A helical surface that mixes leucines with acidic and polar side chains poses a double chemical problem. A binder must cover the hydrocarbon to displace water, yet any charged group it buries needs a partner to replace the water lost. Here the surface belongs to a tetratricopeptide repeat-containing protein from Pseudomonadota, possibly a single domain of it, and the binder is a 121-residue nanobody.

Target sequence: MTFKSIARNSLVTSILALCTPVFAAEPTIHEVYVAAEAGRYDEAQSMMDQVLLAHPNSATAHFVEAELLAKQGKFAAARLSLATAEQLSPGLPKVKPDAVRKLKSLLASGTAVESGR

Starting nanobody: QVQLVETGGGSVQAGDSLTLSCAASERIASVRRMGWYRQVPGKEREPVAALSSRGGSPNYADSVEGRFTISRDNAKNTMYLRMSSLKPEDTAVYYCAALWKHPGGPPKAYWGQGTQVTVSS

Folding the sequences together gives this model.
């Protein structure tokens, strides 16, 4: 017995390829949501800045920016981003209705707290 | 209104170095993200290098990593792209771009007019 045959193999390589950093490609909206749901708001914001720089007129991008700001309690800024998204694409037909409902509920909650009255 | 002006483009030979400058009309210290893009005629504009507002490691396209360096000088309101070991495939119009968040408004993107870089073999 000169060598142990290592038949274990390329599965690890496949997993690493799926985790390759996105230096040459723009972050996806899914990646932004993953970071935001994990509470990694600085990371999510960095991804959104890259998206918004490349696609400043994307209504979906401004909507996701509004969601990210609202999750951080930045409600005034979130309302401005939502208004921008709605101006760019009235009715937000490319945004899931549940996401729109959740954001508006969160902003309504934030309005009550900010006004305190 | 923010204006971005690229300078430093020109014609060089393969293997040469060139430094691009992007002068901004407002303070770049408050920019959320800034970077360089390039476009070859008939192709889509592609990202080259970028910086975020918090510093951190710059982002580079795979094709330029190790050869190009992005930096900024906040006192001069200027961003730089140092390009070394230039190749003919680096020939393009280079644009600087920046995302500003102005008080009371949504984030806004500004783009320069572009500067030509031509690399001959």
């Amino acid at each position: 017995m000169t060598f142990k045959s290592i038949a274990r193999n390329s599965l690890v390589t496949s997993i690493l390829a799926l985790c390759t950093p996105v230096f040459a490609a723009e972050p996806t909206i899914h990646e932004v949501y993953v970071a935001a749901e994990a509470g990694r708001y600085d990371e999510a914001q960095s991804m959104m800045d890259q998206v918004l720089l490349a696609h400043p007129n994307s209504a979906t991008a401004h909507f996701v920016e509004a969601e990210l700001l609202a999750k951080q309690g930045k409600f005034a800024a979130a309302r401005l981003s939502l208004a921008t998204a709605e101006q760019l694409s009235p009715g937000l037909p490319k945004v899931k209705p549940d996401a729109v409902r959740k954001l508006k509920s969160l902003l309504a909650s934030g309005t009550a707290v900010e006004s305190g009255r | 209104q923010v204006q971005l002006v690229e300078t430093g483009g020109g014609s060089v030979q393969a293997g040469d170095s060139l430094t691009l400058s992007c002068a901004a009309s407002e303070r770049i210290a408050s920019v959320r993200r800034m970077g360089w893009y390039r476009q070859v005629p008939g192709k889509e504009r592609e990202p080259v290098a970028a910086l975020s507002s918090r510093g951190g490691s710059p982002n580079y396209a795979d094709s330029v990593e190790g050869r190009f360096t992005i930096s900024r000088d906040n006192a001069k309101n200027t961003m730089y792209l140092r390009m070394s070991s230039l190749k003919p495939e680096d020939t393009a119009v280079y644009y600087c771009a920046a995302l500003w968040k102005h008080p009371g408004g949504p984030p806004k993107a500004y783009w320069g007019q572009g500067t030509q870089v031509t690399v001959s073999s």

All structures and binding effects described here come from a structure prediction model, and none from laboratory measurement. Numbering is sequential along each chain and follows no antibody scheme. Each round edits the best design so far, called the reference, and is judged against it.

At the start, the nanobody's Tyr37, Ala97, Leu99 and Ala109 gather around target Leu53. Its Arg32 forms salt bridges with target Asp49 and Glu65, and its Arg54 pairs with target Asp42.

## Round 1: CDR2

The edit p.Ser52Phe replaces a nanobody serine that has no steady contact with the target. Predicted affinity falls sharply, and the variant has no reliable docked position. The bulky ring may disturb CDR2 in this background, but the contacts offer no explanation.

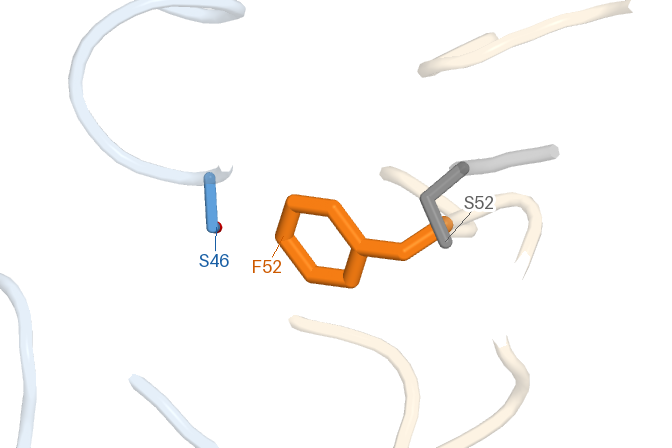
The p.Ser52Phe edit near target Ser46, with the old side chain in gray, the new one in orange and target residues in blue. Each close-up shows one of several predicted models, with close polar atoms joined by dashes; the discussion ignores those that don't recur across predictions.

## Round 2: CDR3

The edits p.Gly104Arg and p.Pro106Leu alter loop residues that graze target Leu80 and Thr84, respectively. The modelled interaction gets weaker. Leu106 now packs against target Leu80, while Arg104 only skims it. Any benefit from the leucine may be outweighed by losing the glycine's backbone freedom, although this round cannot separate the edits.

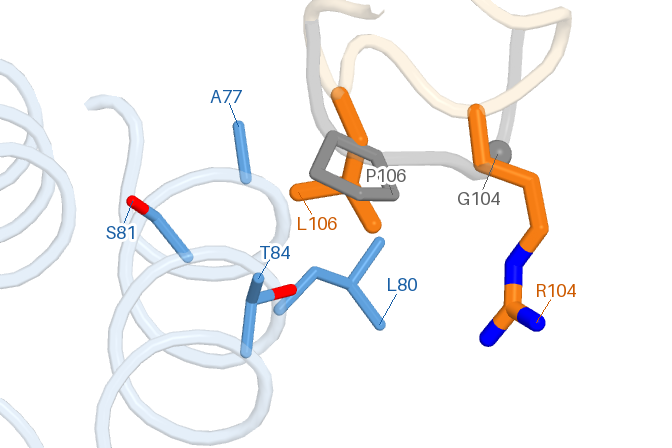
The p.Pro106Leu and p.Gly104Arg edits with target Ala77, Leu80, Ser81 and Thr84.

## Round 3: CDR2 and CDR3

Here p.Ser52Phe is combined with p.Pro107Lys. Ser52 has no lasting target contact, and Pro107 only brushes target Leu52, His62, Glu65 and Ser81. Predicted affinity rises sharply, and both edits enter the reference.

Lys107 forms salt bridges with target Asp49 and Glu65, hydrogen-bonds to Gln45, and packs against Leu52 and Glu65. Lysine suits this spot because its hydrocarbon stem can lie on a leucine while its charged tip reaches the acids. The nanobody's Arg32 gives up its bridge to Glu65, and its Phe52 makes no steady contact. Given round 1, the lysine is the likelier source of the gain, but it is never tested alone.

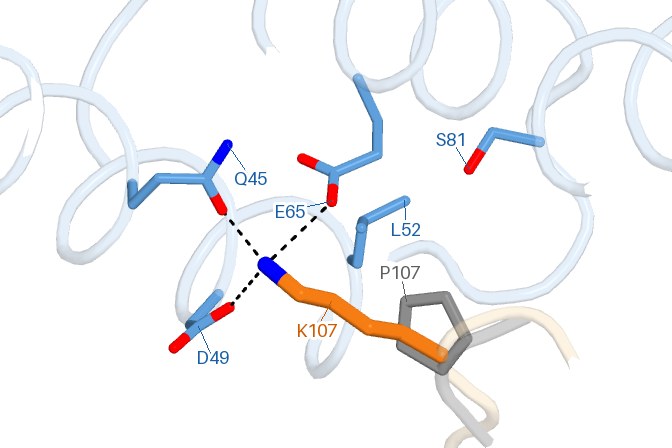
The p.Pro107Lys edit with target Gln45, Asp49, Leu52, Glu65 and Ser81.

## Round 4: CDR3

The edit p.Ala97Leu enlarges a side chain that rests against target Leu53. The modelled interaction becomes much weaker, with no dependable binding geometry. Alanine probably already fills the available space, so a leucine would crowd the target and its own neighbours.

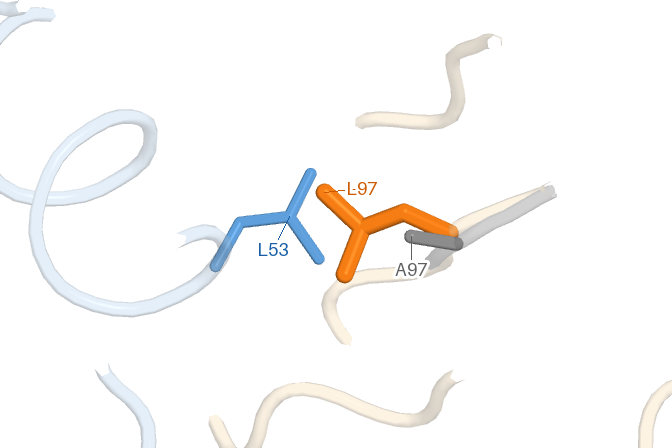
The p.Ala97Leu variant overlaid on the reference pose, with target Leu53.

## Round 5: CDR3

In p.Ala98Trp and p.Gly104Met, the original residues lightly touch target Leu53 and Leu80, respectively. Predicted affinity falls steeply. Both new side chains remain marginal to the interface, and the nanobody's Pro106 exchanges its packing on target Leu80 for Thr84. The added bulk seems to displace the loop without covering useful surface, and either edit could be responsible.

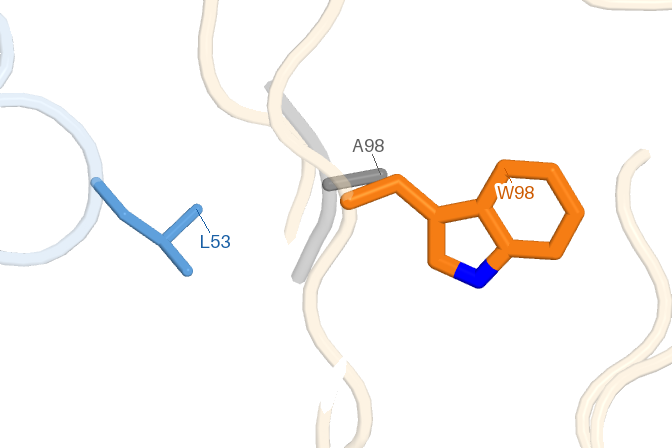
The p.Ala98Trp edit beside target Leu53.

## Round 6: CDR1

This round pairs p.Ile28Val with p.Arg33Val. Ile28 has no steady target contact, whereas Arg33 lies against target Asp49, Gln50 and Leu53 and hydrogen-bonds to Gln50. Predicted affinity is essentially unchanged, and neither edit is kept.

Val33 retains the packing without the hydrogen bond, and Val28 stays out of contact. The pose shifts, bringing the nanobody's Tyr37 onto target Ala54 and its Phe52 onto Ser46 and Gln50, while its Lys107 loses the bond to Gln45. New packing may offset the lost polar contacts.

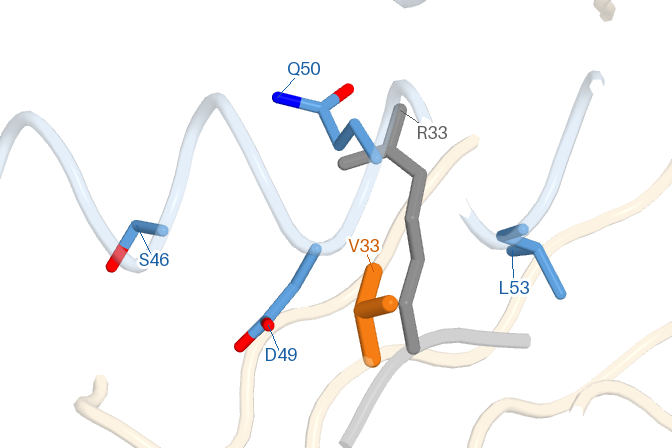
The p.Arg33Val edit with target Ser46, Asp49, Gln50 and Leu53.

## Round 7: CDR3

The edit p.Gly105Pro changes a glycine in glancing contact with target Leu80. The modelled interaction gets far weaker, and no convincing complex emerges. Proline restricts the backbone and removes its amide hydrogen, which may prevent the turn this loop needs.

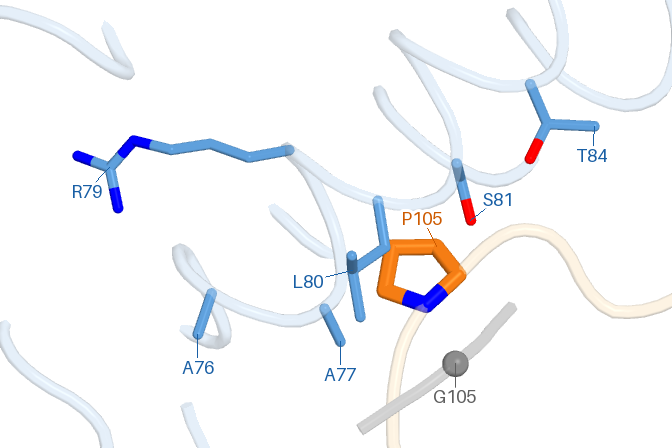
The p.Gly105Pro variant overlaid on the reference pose, with target Ala76, Ala77, Arg79, Leu80, Ser81 and Thr84.

## Round 8: CDR1 and CDR3

The edits are p.Arg32Asn and p.Gly105Leu. Arg32 packs on target Asp49 and forms a salt bridge with it, while Gly105 skims Leu80. Predicted affinity falls by a wide margin. Asn32 offers Asp49 only a hydrogen bond, Leu105 gains no real packing, and the nanobody's Lys107 loses its hydrogen bond to target Gln45 and its packing on Leu52. Removing a positive charge beside the acid is a plausible cause, though the leucine may contribute.

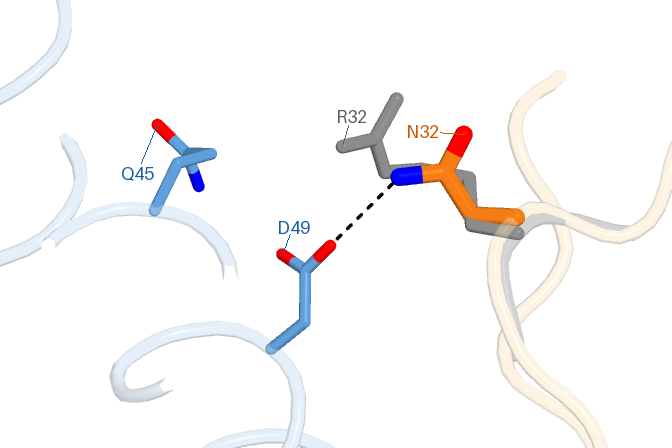
The p.Arg32Asn edit with target Gln45 and Asp49.

## Round 9: CDR3

Next come p.Trp100Val and p.Lys107Ala. Trp100 has no persistent target contact, while Lys107 engages target Gln45, Asp49, Leu52 and Glu65. The modelled interaction weakens greatly, leaving the nanobody's placement uncertain. Alanine can neither reach nor neutralise the acids, which could account for the loss, but the tryptophan may also support the loop internally.

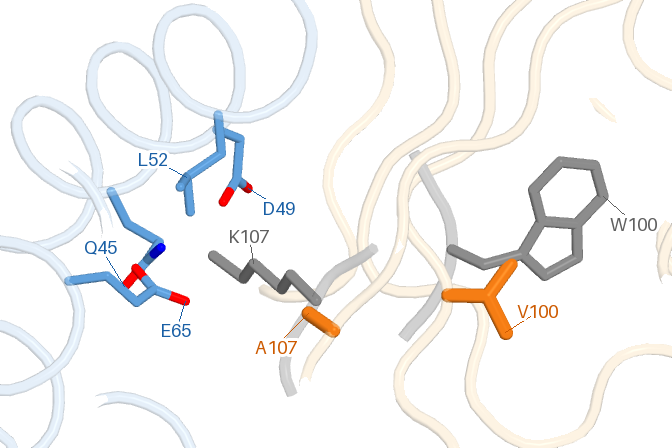
The p.Lys107Ala and p.Trp100Val edits with target Gln45, Asp49, Leu52 and Glu65.

## Round 10: CDR2 and CDR3

With p.Arg54Gln and p.Leu99Ile, one edit affects an arginine that now only grazes target Asp42, and the other a leucine seated against Asp49, Leu52 and Leu53. Predicted affinity falls sharply, and no trustworthy pose results. Isoleucine branches closer to the backbone than leucine and may fit this space poorly, although the lost charge cannot be excluded as a cause.

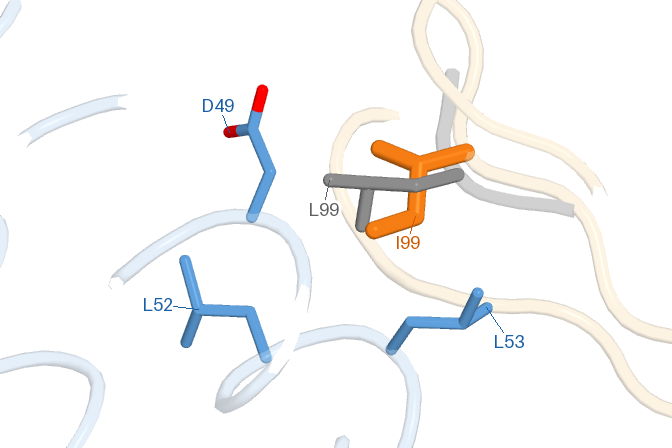
The p.Leu99Ile variant overlaid on the reference pose, with target Asp49, Leu52 and Leu53.

## Round 11: CDR3

The edit p.Gly105Arg returns to a glycine at the fringe of target Leu80. The modelled interaction holds about steady, and the edit is not retained. Arg105 also barely reaches Leu80, perhaps because it points into solvent. Position 105 thus tolerates a long side chain, suggesting that the proline's effect in round 7 comes from backbone restriction.

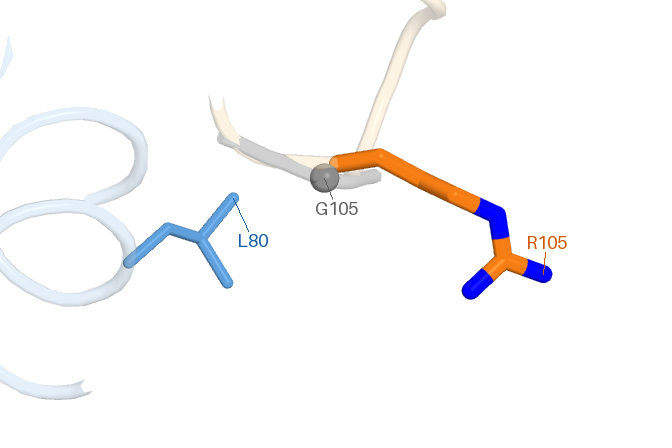
The p.Gly105Arg edit beside target Leu80.

## Round 12: CDR3

In p.Gly104Tyr, the neighbouring glycine, which also just brushes target Leu80, is changed alone. Predicted affinity falls markedly. Tyr104 makes no closer contact, so the interface does not explain the loss. Arginine and methionine here also accompany weaker predictions, which suggests that the loop needs a backbone shape most accessible to glycine.

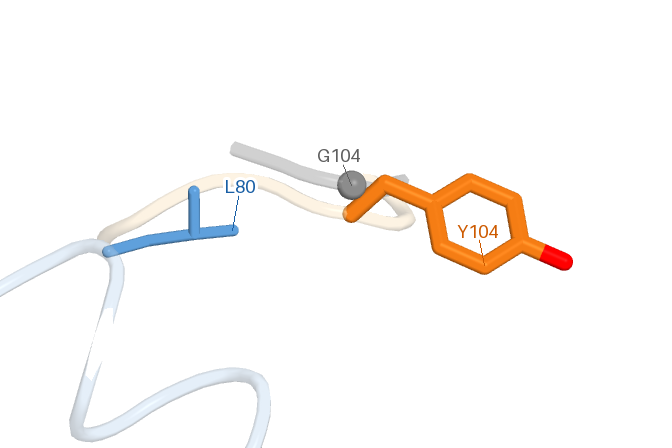
The p.Gly104Tyr edit beside target Leu80.

## Round 13: CDR3

The edit p.Pro106Leu is made alone, on a reference in which Pro106 packs against target Leu80. The modelled interaction gets stronger, and this variant becomes the reference.

Leu106 covers both Leu80 and Ser81. Elsewhere, the nanobody's Trp111 gains packing on target Ala54, and its Arg33 loses packing on Asp49. Leucine's longer reach probably buries more of the helix face. The result points to Arg104 as the liability in round 2, although the backgrounds differ.

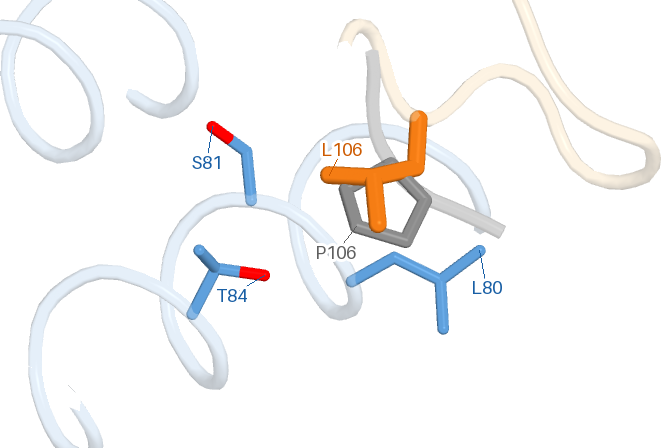
The p.Pro106Leu edit with target Leu80, Ser81 and Thr84.

## Round 14: CDR1 and CDR2

The edits p.Ala29Asp and p.Pro58Thr alter residues with no steady target contact. Predicted affinity stays about level, so the reference stands. Neither new residue engages the target, consistent with positions that lie outside the interface.

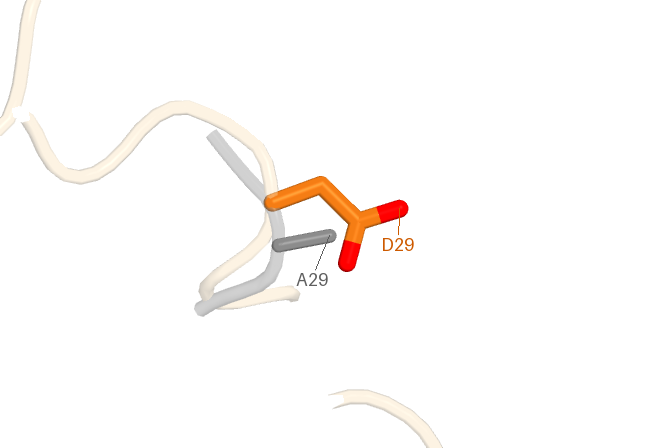
The p.Ala29Asp edit, with no target residue near enough to be drawn.

## Round 15: CDR3

The edit p.Leu99Ser replaces the leucine that packs on target Asp49, Leu52 and Leu53. The modelled interaction becomes far weaker. Ser99 keeps no stable contact, and the nanobody docks differently. A small polar side chain cannot cover the target leucines, so this isolated edit supports the view that Leu99 anchors the pose.

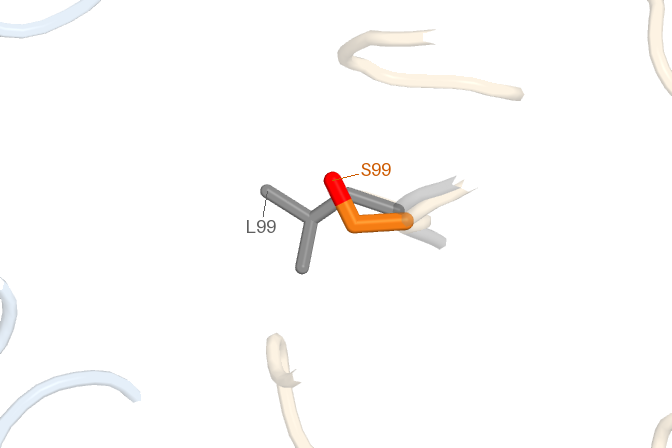
The p.Leu99Ser edit with the earlier binder overlaid on the variant's pose and no target residue in range.

## Round 16: CDR3

In p.Pro103Ile, the original proline makes only slight contact with target Leu80. Predicted affinity falls steeply, and the model settles on no credible arrangement. So slight a contact hardly explains the loss, and the proline more likely shapes the turn through the adjoining glycines.

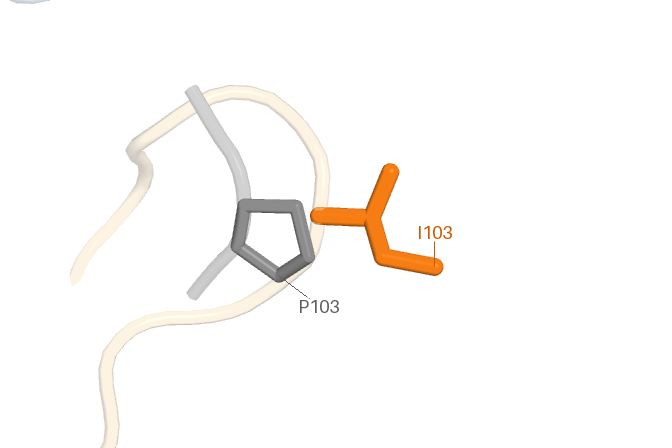
The p.Pro103Ile edit, with no target residue close enough to appear.

## Round 17: CDR3

The edits p.Leu106Ala and p.Lys107Ala shorten adjacent residues. Leu106 rests on target Leu80 and Ser81, and Lys107 engages Gln45, Asp49, Leu52 and Glu65. The modelled interaction gets much weaker, with no well-defined docking. Hydrophobic cover and charge pairing are removed together, so their shares in the loss remain unknown.

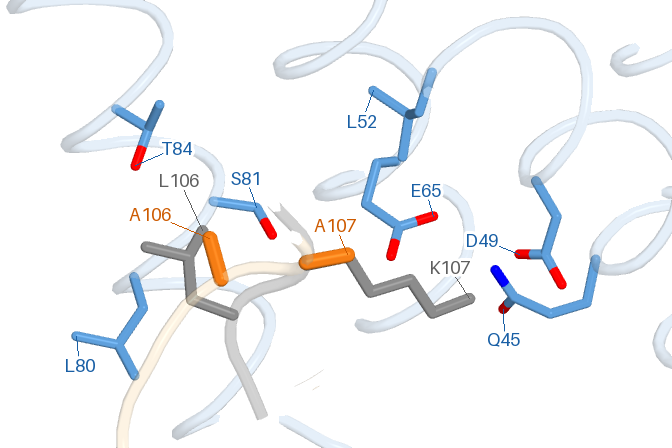
The p.Leu106Ala and p.Lys107Ala edits with target Gln45, Asp49, Leu52, Glu65, Leu80, Ser81 and Thr84.

## Round 18: CDR1

The edit p.Met34Val changes a residue with no regular target contact. Predicted affinity hardly moves, and the edit is not adopted. Val34 only grazes target Leu53, apparently too lightly to matter.

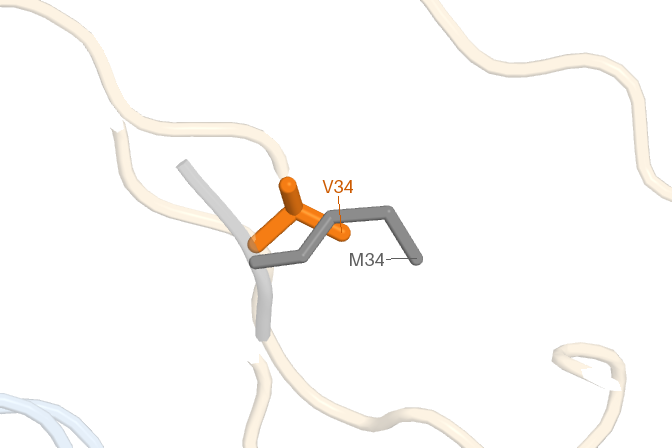
The p.Met34Val edit, with no target residue within drawing range.

## The final design

The best design is the round 13 variant, carrying p.Ser52Phe, p.Pro106Leu and p.Pro107Lys. Its predicted affinity is far above that of the starting nanobody, and its interface is modelled with confidence.

Final nanobody: QVQLVETGGGSVQAGDSLTLSCAASERIASVRRMGWYRQVPGKEREPVAALFSRGGSPNYADSVEGRFTISRDNAKNTMYLRMSSLKPEDTAVYYCAALWKHPGGLKKAYWGQGTQVTVSS

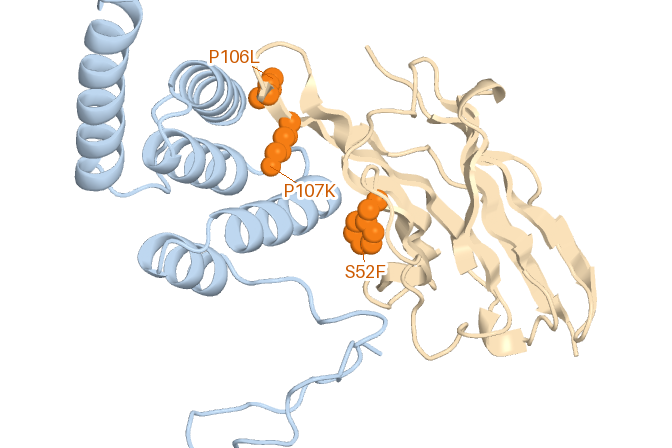
The final complex, with the target in pale blue, the nanobody in pale orange and side chains that differ from the start as orange spheres.

## What this target wants from a binder

The predictions favor a close-fitting, largely nonpolar cradle for target Leu53, built from the nanobody's Arg33, Tyr37, Ala97, Leu99 and Ala109. Position 97 is best left small, and position 99 does best as leucine, which also covers target Leu52. The nanobody's Trp111 borders this patch, hydrogen-bonding to the backbone of target Leu53 and packing on Ala54 and Pro56. Its Pro47, Ala50 and Asn59 meet target Phe23, though these contacts are not probed by any edit.

Beside the cradle, the predictions favor long, positively charged side chains: Lys107 between target Asp49 and Glu65, and Arg32 on Asp49. That preference is inferred from contacts and paired edits. Leucine at nanobody position 106, covering target Leu80 and Ser81, has the support of a single edit.

The changes to avoid are added bulk at nanobody position 97, a small polar residue at 99, loss of the charges facing the acids, and disturbance of the CDR3 turn by replacing Pro103 or Gly104 or placing proline at 105. Throughout, the predictions favor side chains that match the shape and charge of the target surface they reach, on a loop whose turn is preserved.